# Interface mutations in a minibinder against a YokE-like PH domain

Target, a YokE-like PH domain-containing protein from Bacillales: MNELQVFSELHKFLNSLGPMEFTLAPKSLTLGYKPIRFAGRRQKFATLYGEKRYNCLILHVDQGNQESKKGKMTQKEIQQLLHFDIQEIRGFTLKKNEVYIPFEVIDTKEKIEDLKDFVQEQYMIFIKR

Starting design, a 70-residue minibinder: SPPSPEPAAAYEENPDGEMNPEELLIVLADAIQDLRAEAARADGAQREALERRIQNLEDAYDKLVRFMRQ

Predicted starting complex, target first:
Amino acid sequence: MNELQVFSELHKFLNSLGPMEFTLAPKSLTLGYKPIRFAGRRQKFATLYGEKRYNCLILHVDQGNQESKKGKMTQKEIQQLLHFDIQEIRGFTLKKNEVYIPFEVIDTKEKIEDLKDFVQEQYMIFIKR
Amino acid sequence: SPPSPEPAAAYEENPDGEMNPEELLIVLADAIQDLRAEAARADGAQREALERRIQNLEDAYDKLVRFMRQ
Repeated sequence: MNELQVFSELHKFLNSLGPMEFTLAPKSLTLGYKPIRFAGRRQKFATLYGEKRYNCLILHVDQGNQESKKGKMTQKEIQQLLHFDIQEIRGFTLKKNEVYIPFEVIDTKEKIEDLKDFVQEQYMIFIKR
Repeated sequence: SPPSPEPAAAYEENPDGEMNPEELLIVLADAIQDLRAEAARADGAQREALERRIQNLEDAYDKLVRFMRQ
């Protein structure tokens, strides 16, 4: 799969998870996904970053808590699932409450399906809070 | 950023799978159309929620169009 295909497929998937408020940053070709809930947090769950230098999915695991270890634990899980090492991806300073998934590691149909299952699980955790 | 040579877009510009504003418009337009179809089958609070999402995406679409005109 190429990176445009990954972007487009993840967009469709994120929109299918449930009611979603959508944000756009045109200069960086960035789409943000904020679940619409009757009660609870109004925080971003996911960001698709289309700018060439990043080209990644970001999951916001405990937004507002910059010291959260949940992002680090979740990052380890996705790196084991998709068989990549984020430190081999250039120049990226990881926030502790974010998970970074470069589109380039999602190069097979099996990997994008594994990612979707992972993201679905993270979404269910996110909306129960 | 340095200027790059203009590719001779002999026919179509796109091959390599890089996101660009035109492809992002297509992504937004497809999402709007899918939500409109879903809203047509919904009622009550579900329909109202879908219509708010549609409006949100239409606002994003318009924002991207304005950006591209600059």

The site spanned helices and strands of the target. A binder loop and helix 2 covered target L4, F7, H11, L29 and L31, while binder helix 3 ran from target N15 past the strand residues F22 and L24 to P26 and K27. Structures and outcomes alike were computational predictions, with nothing measured in an assay. Each mutant was built on the running best and compared with it.

## M19V

Binder M19, in the loop, rested against target L4, F7 and L29. For the M19V mutant, predicted binding was far worse than that of the starting design. No reliable complex emerged. Valine, short and branched, probably could not reach across this hydrophobic patch as methionine did.

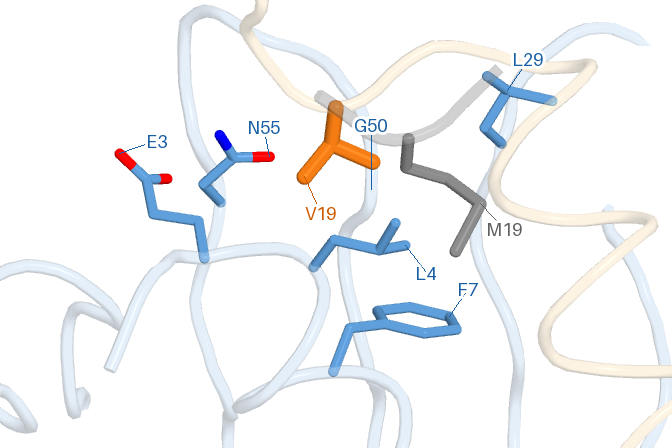
M19V is shown near target L4, F7 and L29, with the old side chain gray, the new one orange and target residues blue. These views use one predicted model apiece and draw its polar contacts as dashes; the text goes by what most predictions agree on, which may be fewer bonds.

## R53K

Binder R53, in helix 3, hydrogen-bonded to the backbone of target N15 and lay against target P19. The R53K mutant's predicted binding was far stronger than that of the running best, and the mutation was carried forward. K53 bonded to the backbone of both target N15 and G18, and binder A31 gained contact with target K12. Lysine's compact charged tip may have fitted these backbone carbonyls better in this particular design.

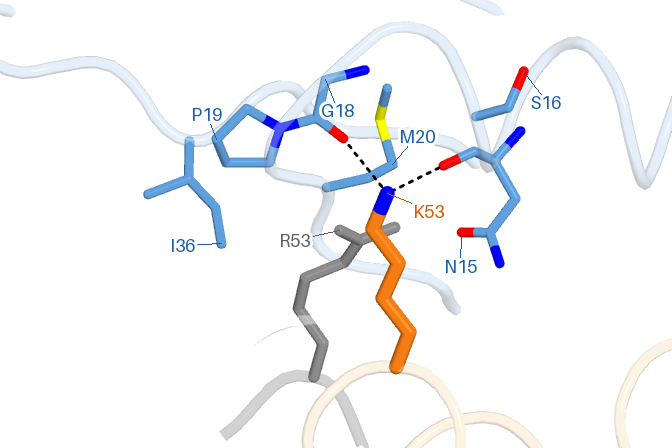
R53K is shown with target N15, G18 and P19.

## K53Q and N56V

Binder K53 bonded to the target backbone at N15 and G18, while binder N56 only grazed target M20 and F22. Taking on K53Q and N56V brought a large predicted loss of binding. The binder could not be placed with confidence. Removing the charge at position 53 or putting a β-branched valine in the helix could each have contributed.

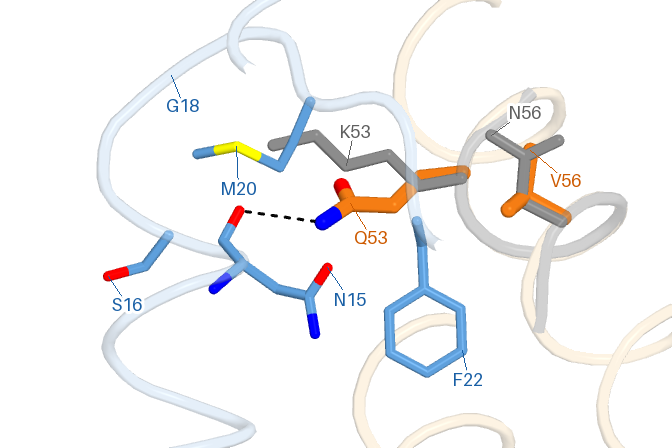
K53Q and N56V are shown with target N15, G18, M20 and F22.

## F67M

Binder F67, near the end of helix 3, lay against target P26 and K27. The F67M mutant was predicted to bind the target far worse. Its position on the target was uncertain. Aromatic rings stack well on proline, and a flexible methionine probably could not replace that flat face despite being hydrophobic.

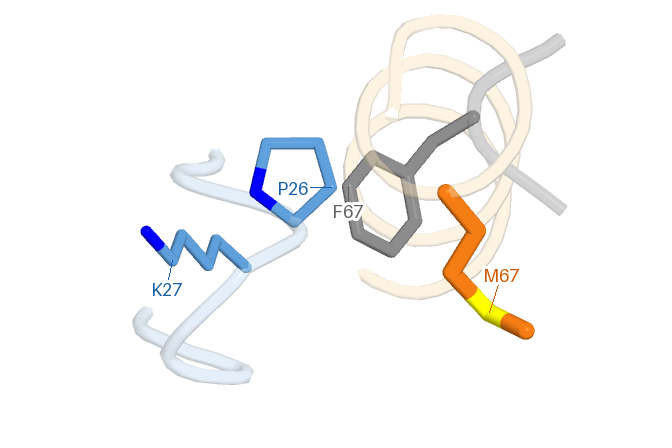
F67M is overlaid on the earlier design's pose, beside target P26 and K27.

## E23L and F67R

Binder E23, in helix 2, touched target L4, and binder F67 touched target P26 and K27. For the mutant with E23L and F67R, modelled binding was far worse. No dependable contacts could be read. Loss of the ring at position 67 was a plausible cause, given F67M, although the effect of E23L was not separated from it.

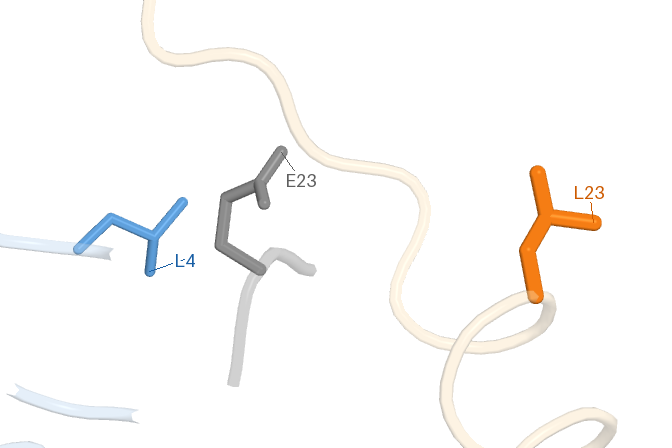
E23L is overlaid on the earlier design's pose, beside target L4.

## M19V and I26R

In the running best, binder M19 contacted target L4, F7, L29 and G50, whereas binder I26, in helix 2, had no consistent target partner. With M19V and I26R, computed binding was far weaker than that of the running best. The complex was poorly defined. M19V alone had produced a similar loss, so the shorter side chain may have been enough, and I26R did not rescue it.

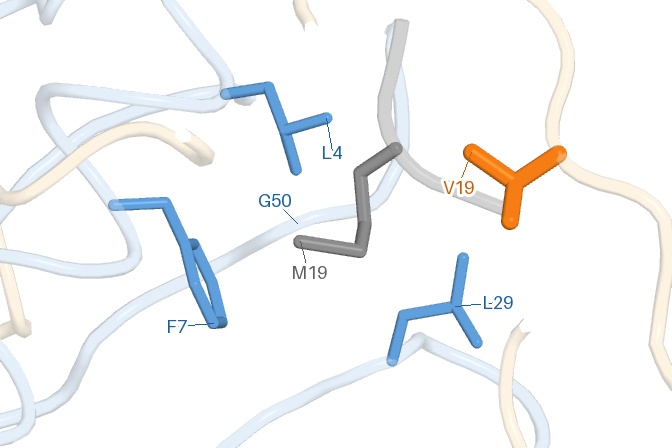
M19V is overlaid on the earlier design's pose, among target L4, F7, L29 and G50.

## E18W and L28T

Binder E18, in the loop, formed a salt bridge with target K52, and binder L28, in helix 2, leaned on target F22. Introducing E18W and L28T resulted in a large loss of predicted binding. No trustworthy arrangement was found. The mutations removed a complementary charge and shrank a hydrophobic side chain, and either change might have been responsible.

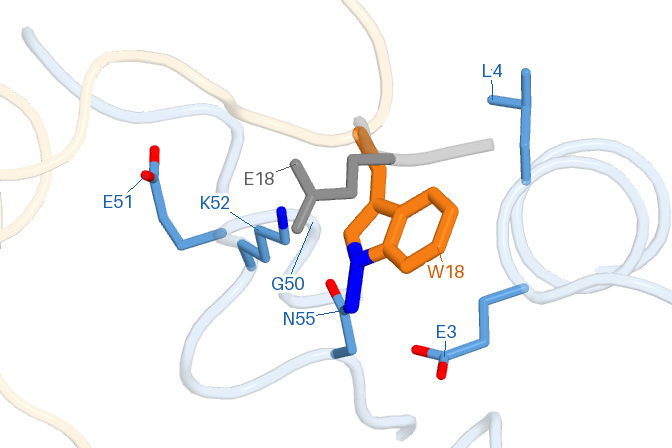
E18W is shown with target L4, G50, E51 and K52.

## A60F

Binder A60, in helix 3, sat against target F22 and L24. The A60F mutant was expected to bind far worse than the running best. It had no well-defined placement. Alanine probably let the helix lie close to the target strand, leaving too little room for a phenyl ring.

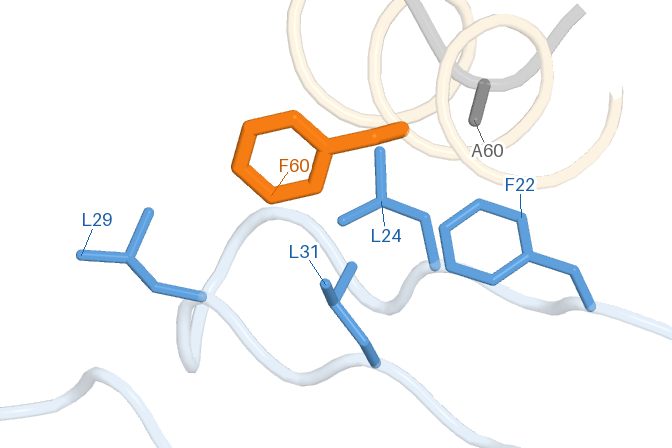
A60F is overlaid on the earlier design's pose, near target F22, L24, L29 and L31.

## P21D and N56I

Binder P21, early in helix 2, contacted target L29, while binder N56 brushed target M20 and F22. For the mutant with P21D and N56I, the predicted interface was far weaker. Its geometry was too uncertain to interpret. A carboxylate beside a leucine would probably be unfavorable, but the β-branched isoleucine in helix 3 may also have mattered.

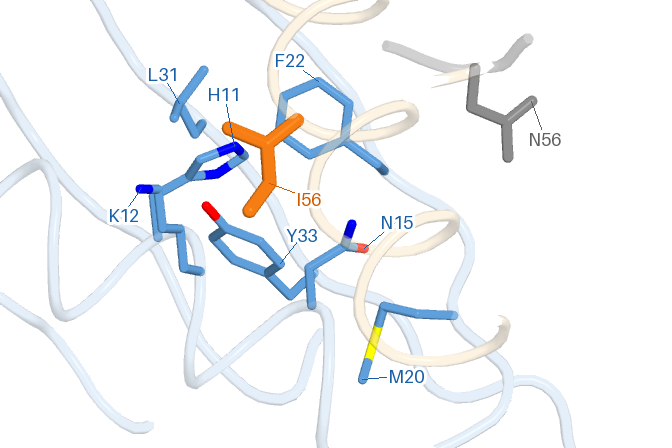
N56I is overlaid on the earlier design's pose, near target N15, M20 and F22.

## D30E

Binder D30, in helix 2, formed a salt bridge with target K12. The D30E mutant's modelled binding was weaker than that of the running best. E30 made only marginal contact with target S8 and K12, and binder A31 lost its contact with that lysine. Since the charge was unchanged, the extra methylene likely carried the carboxylate out of position.

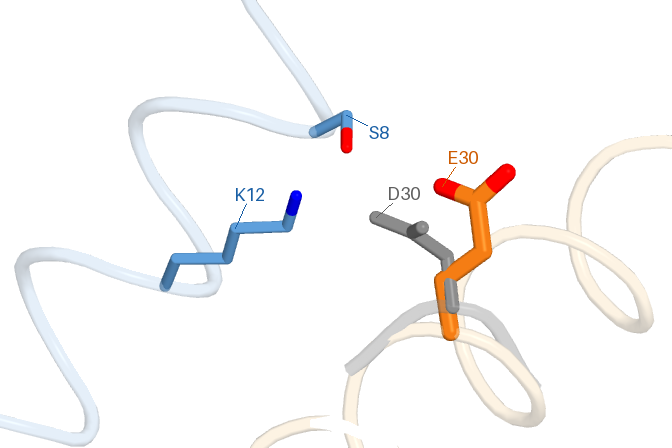
D30E is shown with target S8 and K12.

## L57H

Binder L57, in helix 3, rested on target F22. Taking on L57H gave a large predicted improvement in binding, and this mutant became the running best. H57 still touched target F22, and it also lay against target H11 and hydrogen-bonded to it. Binder N56 gained contact with target E21 and F22, as did binder L64 with target L24. Meanwhile, binder E18 lost its salt bridge to target K52, and binder M19 its contact with target G50. Histidine probably helped by supplying a polar partner for target H11 while still covering the neighboring phenyl ring.

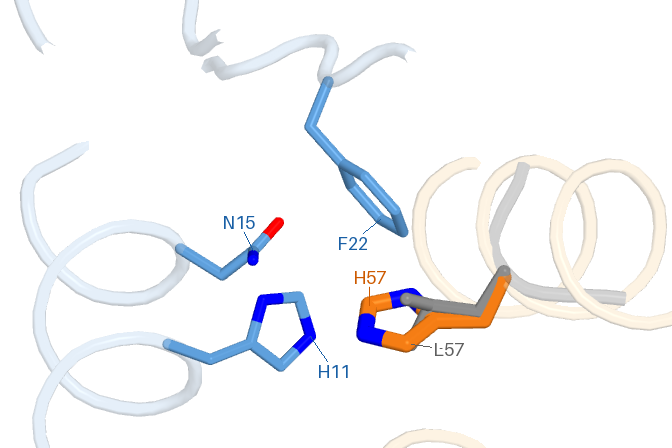
L57H is shown with target H11, N15 and F22.

## P7L and E23V

Binder P7, in helix 1, made no lasting target contact, and binder E23 touched target L4. The mutant with P7L and E23V was predicted to bind better, and both mutations were carried forward. Binder L7 skimmed target S8, and V23 kept the contact with target L4. Binder Y11 gained a backbone hydrogen bond to target N2 and contacts with target L4 and Q5. Valine may have suited the leucine better than glutamate did, or removing proline may have let helix 1 settle closer; neither mutation was tested alone.

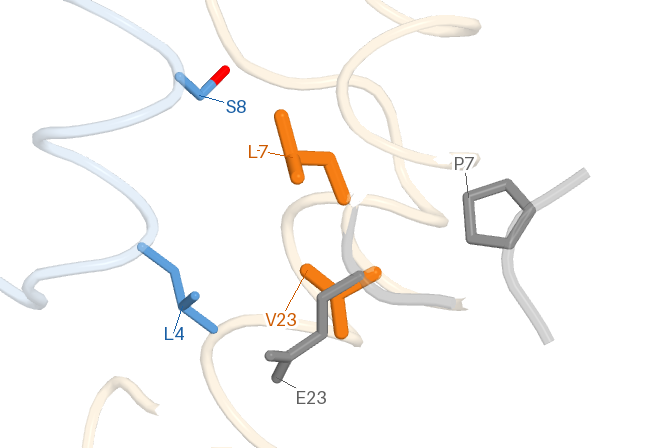
E23V and P7L are shown with target L4 and S8.

## H57N

Binder H57 hydrogen-bonded to target H11 and lay against both it and target F22. For the H57N mutant, predicted binding was about the same, so histidine stayed. N57 bonded to target H11 and N15 and still touched target F22. This suggested that hydrogen bonding mattered more here than the ring itself.

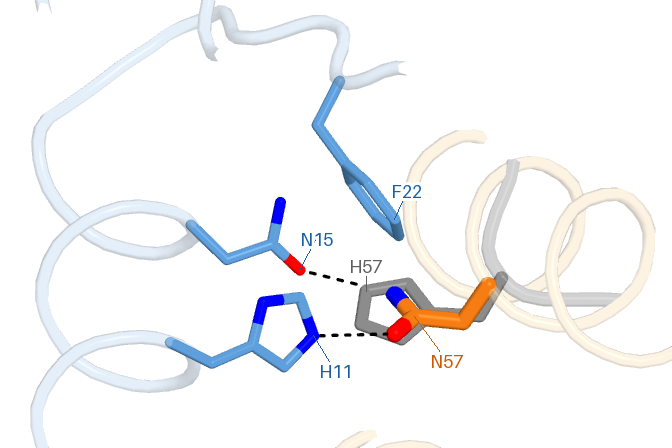
H57N is shown with target H11, N15 and F22.

## N56R

Binder N56 now contacted target E21 and F22 and hydrogen-bonded to the latter's backbone. The N56R mutant's computed binding was on par with that of the running best, which was retained. R56 only lightly touched target M20, E21, F22 and I36. The asparagine's hydrogen bond therefore appeared dispensable in this design.

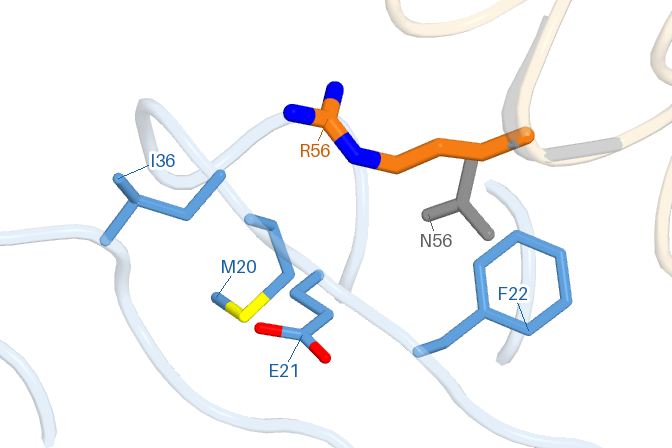
N56R is shown with target M20, E21, F22 and I36.

## N56Y

N56Y replaced the same binder asparagine, beside target E21 and F22. The result was essentially no change in predicted binding, and the mutation was not kept. Y56 lay against target E21, F22 and I36 without the backbone hydrogen bond. The position seemed to have room for large side chains but to gain little from them.

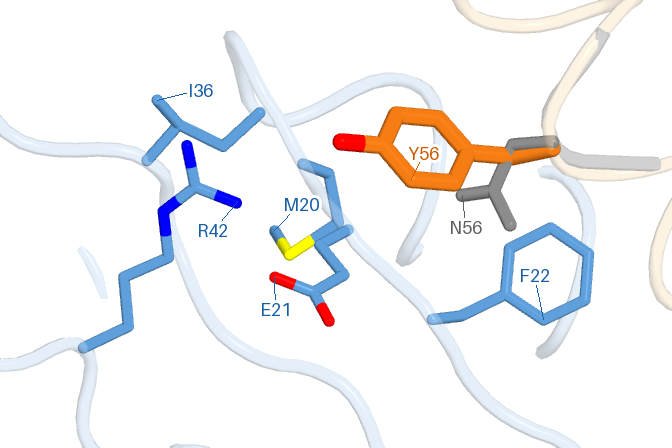
N56Y is shown with target E21, F22 and I36.

## L64E

Binder L64, in helix 3, contacted target L24 and P26. The L64E mutant was modelled to bind about the same, and leucine was retained. E64 kept the contact with target L24 but not P26. Its methylenes may have supplied enough nonpolar surface while the carboxylate faced solvent.

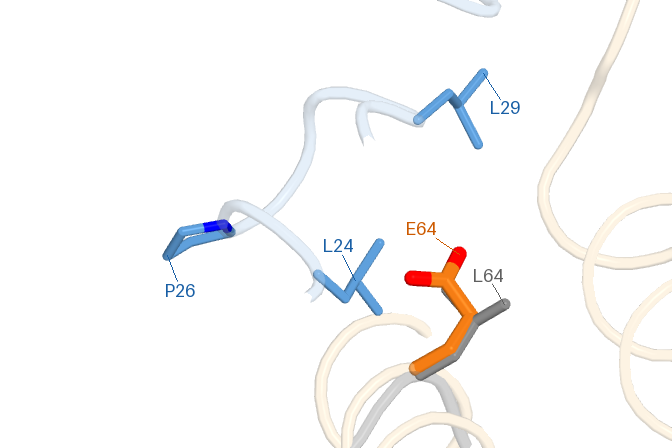
L64E is shown with target L24, P26 and L29.

## D34K and K53R

Binder D34, in helix 2, formed a salt bridge with target K12, and binder K53 bonded to the target backbone at N15 and G18. For the mutant with D34K and K53R, predicted binding was about the same, and neither mutation was kept. K34 put a like charge near target K12, binder A31 lost contact with that lysine, and R53 kept only the bond to target N15. The contacts did not explain this tolerance. The earlier advantage of lysine at position 53 may have depended on the rest of the interface.

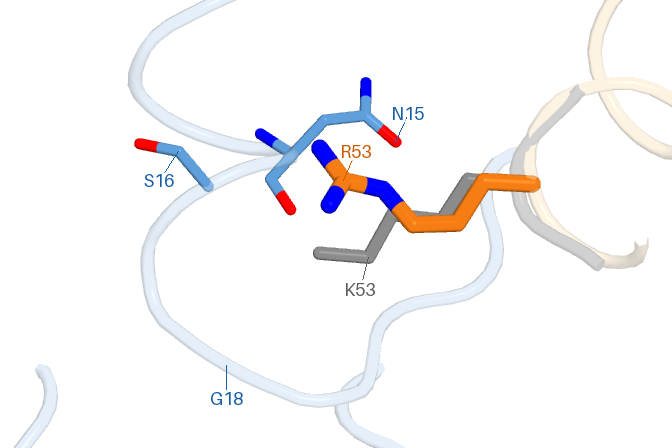
K53R is shown with target N15, S16 and G18.

## P7L, E23V, R53K and L57H combined

The best design overall carried these four mutations and was predicted to bind far better than the start, with a confidently modelled interface.

Final sequence: SPPSPELAAAYEENPDGEMNPEVLLIVLADAIQDLRAEAARADGAQREALERKIQNHEDAYDKLVRFMRQ

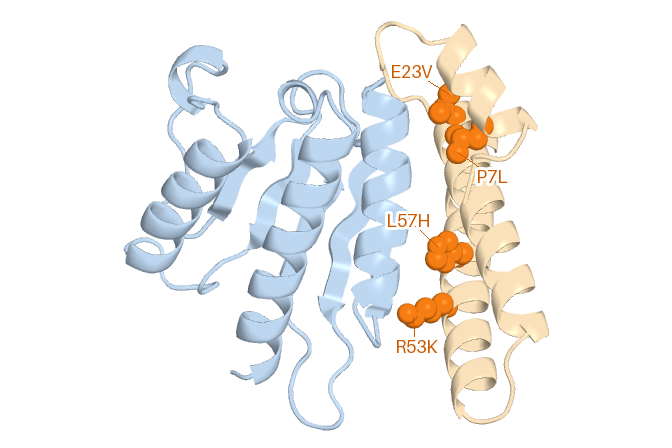
The whole final complex is shown with the target pale blue, the binder pale orange and side chains that differ from the start as orange spheres.

The predictions favored a binder with well-fitted nonpolar side chains across the site: a long methionine at 19 for target L4, F7 and L29, a small alanine at 60 against target F22 and L24, and an aromatic ring at 67 on target P26. Among polar contacts, they favored histidine or asparagine at binder position 57 for target H11, and aspartate at 30 for target K12. Position 53 suited a basic residue facing the target backbone, with lysine far ahead of arginine in the starting design. Binder L7 and V23 were favored as a pair, while positions 56 and 64 tolerated the single mutations tried.

The predictions argued against valine at binder position 19, bulk at 60, loss of the ring at 67 and a longer acid at 30. They also disfavored the pairs K53Q with N56V, E18W with L28T, and P21D with N56I, without showing which member of each caused the loss.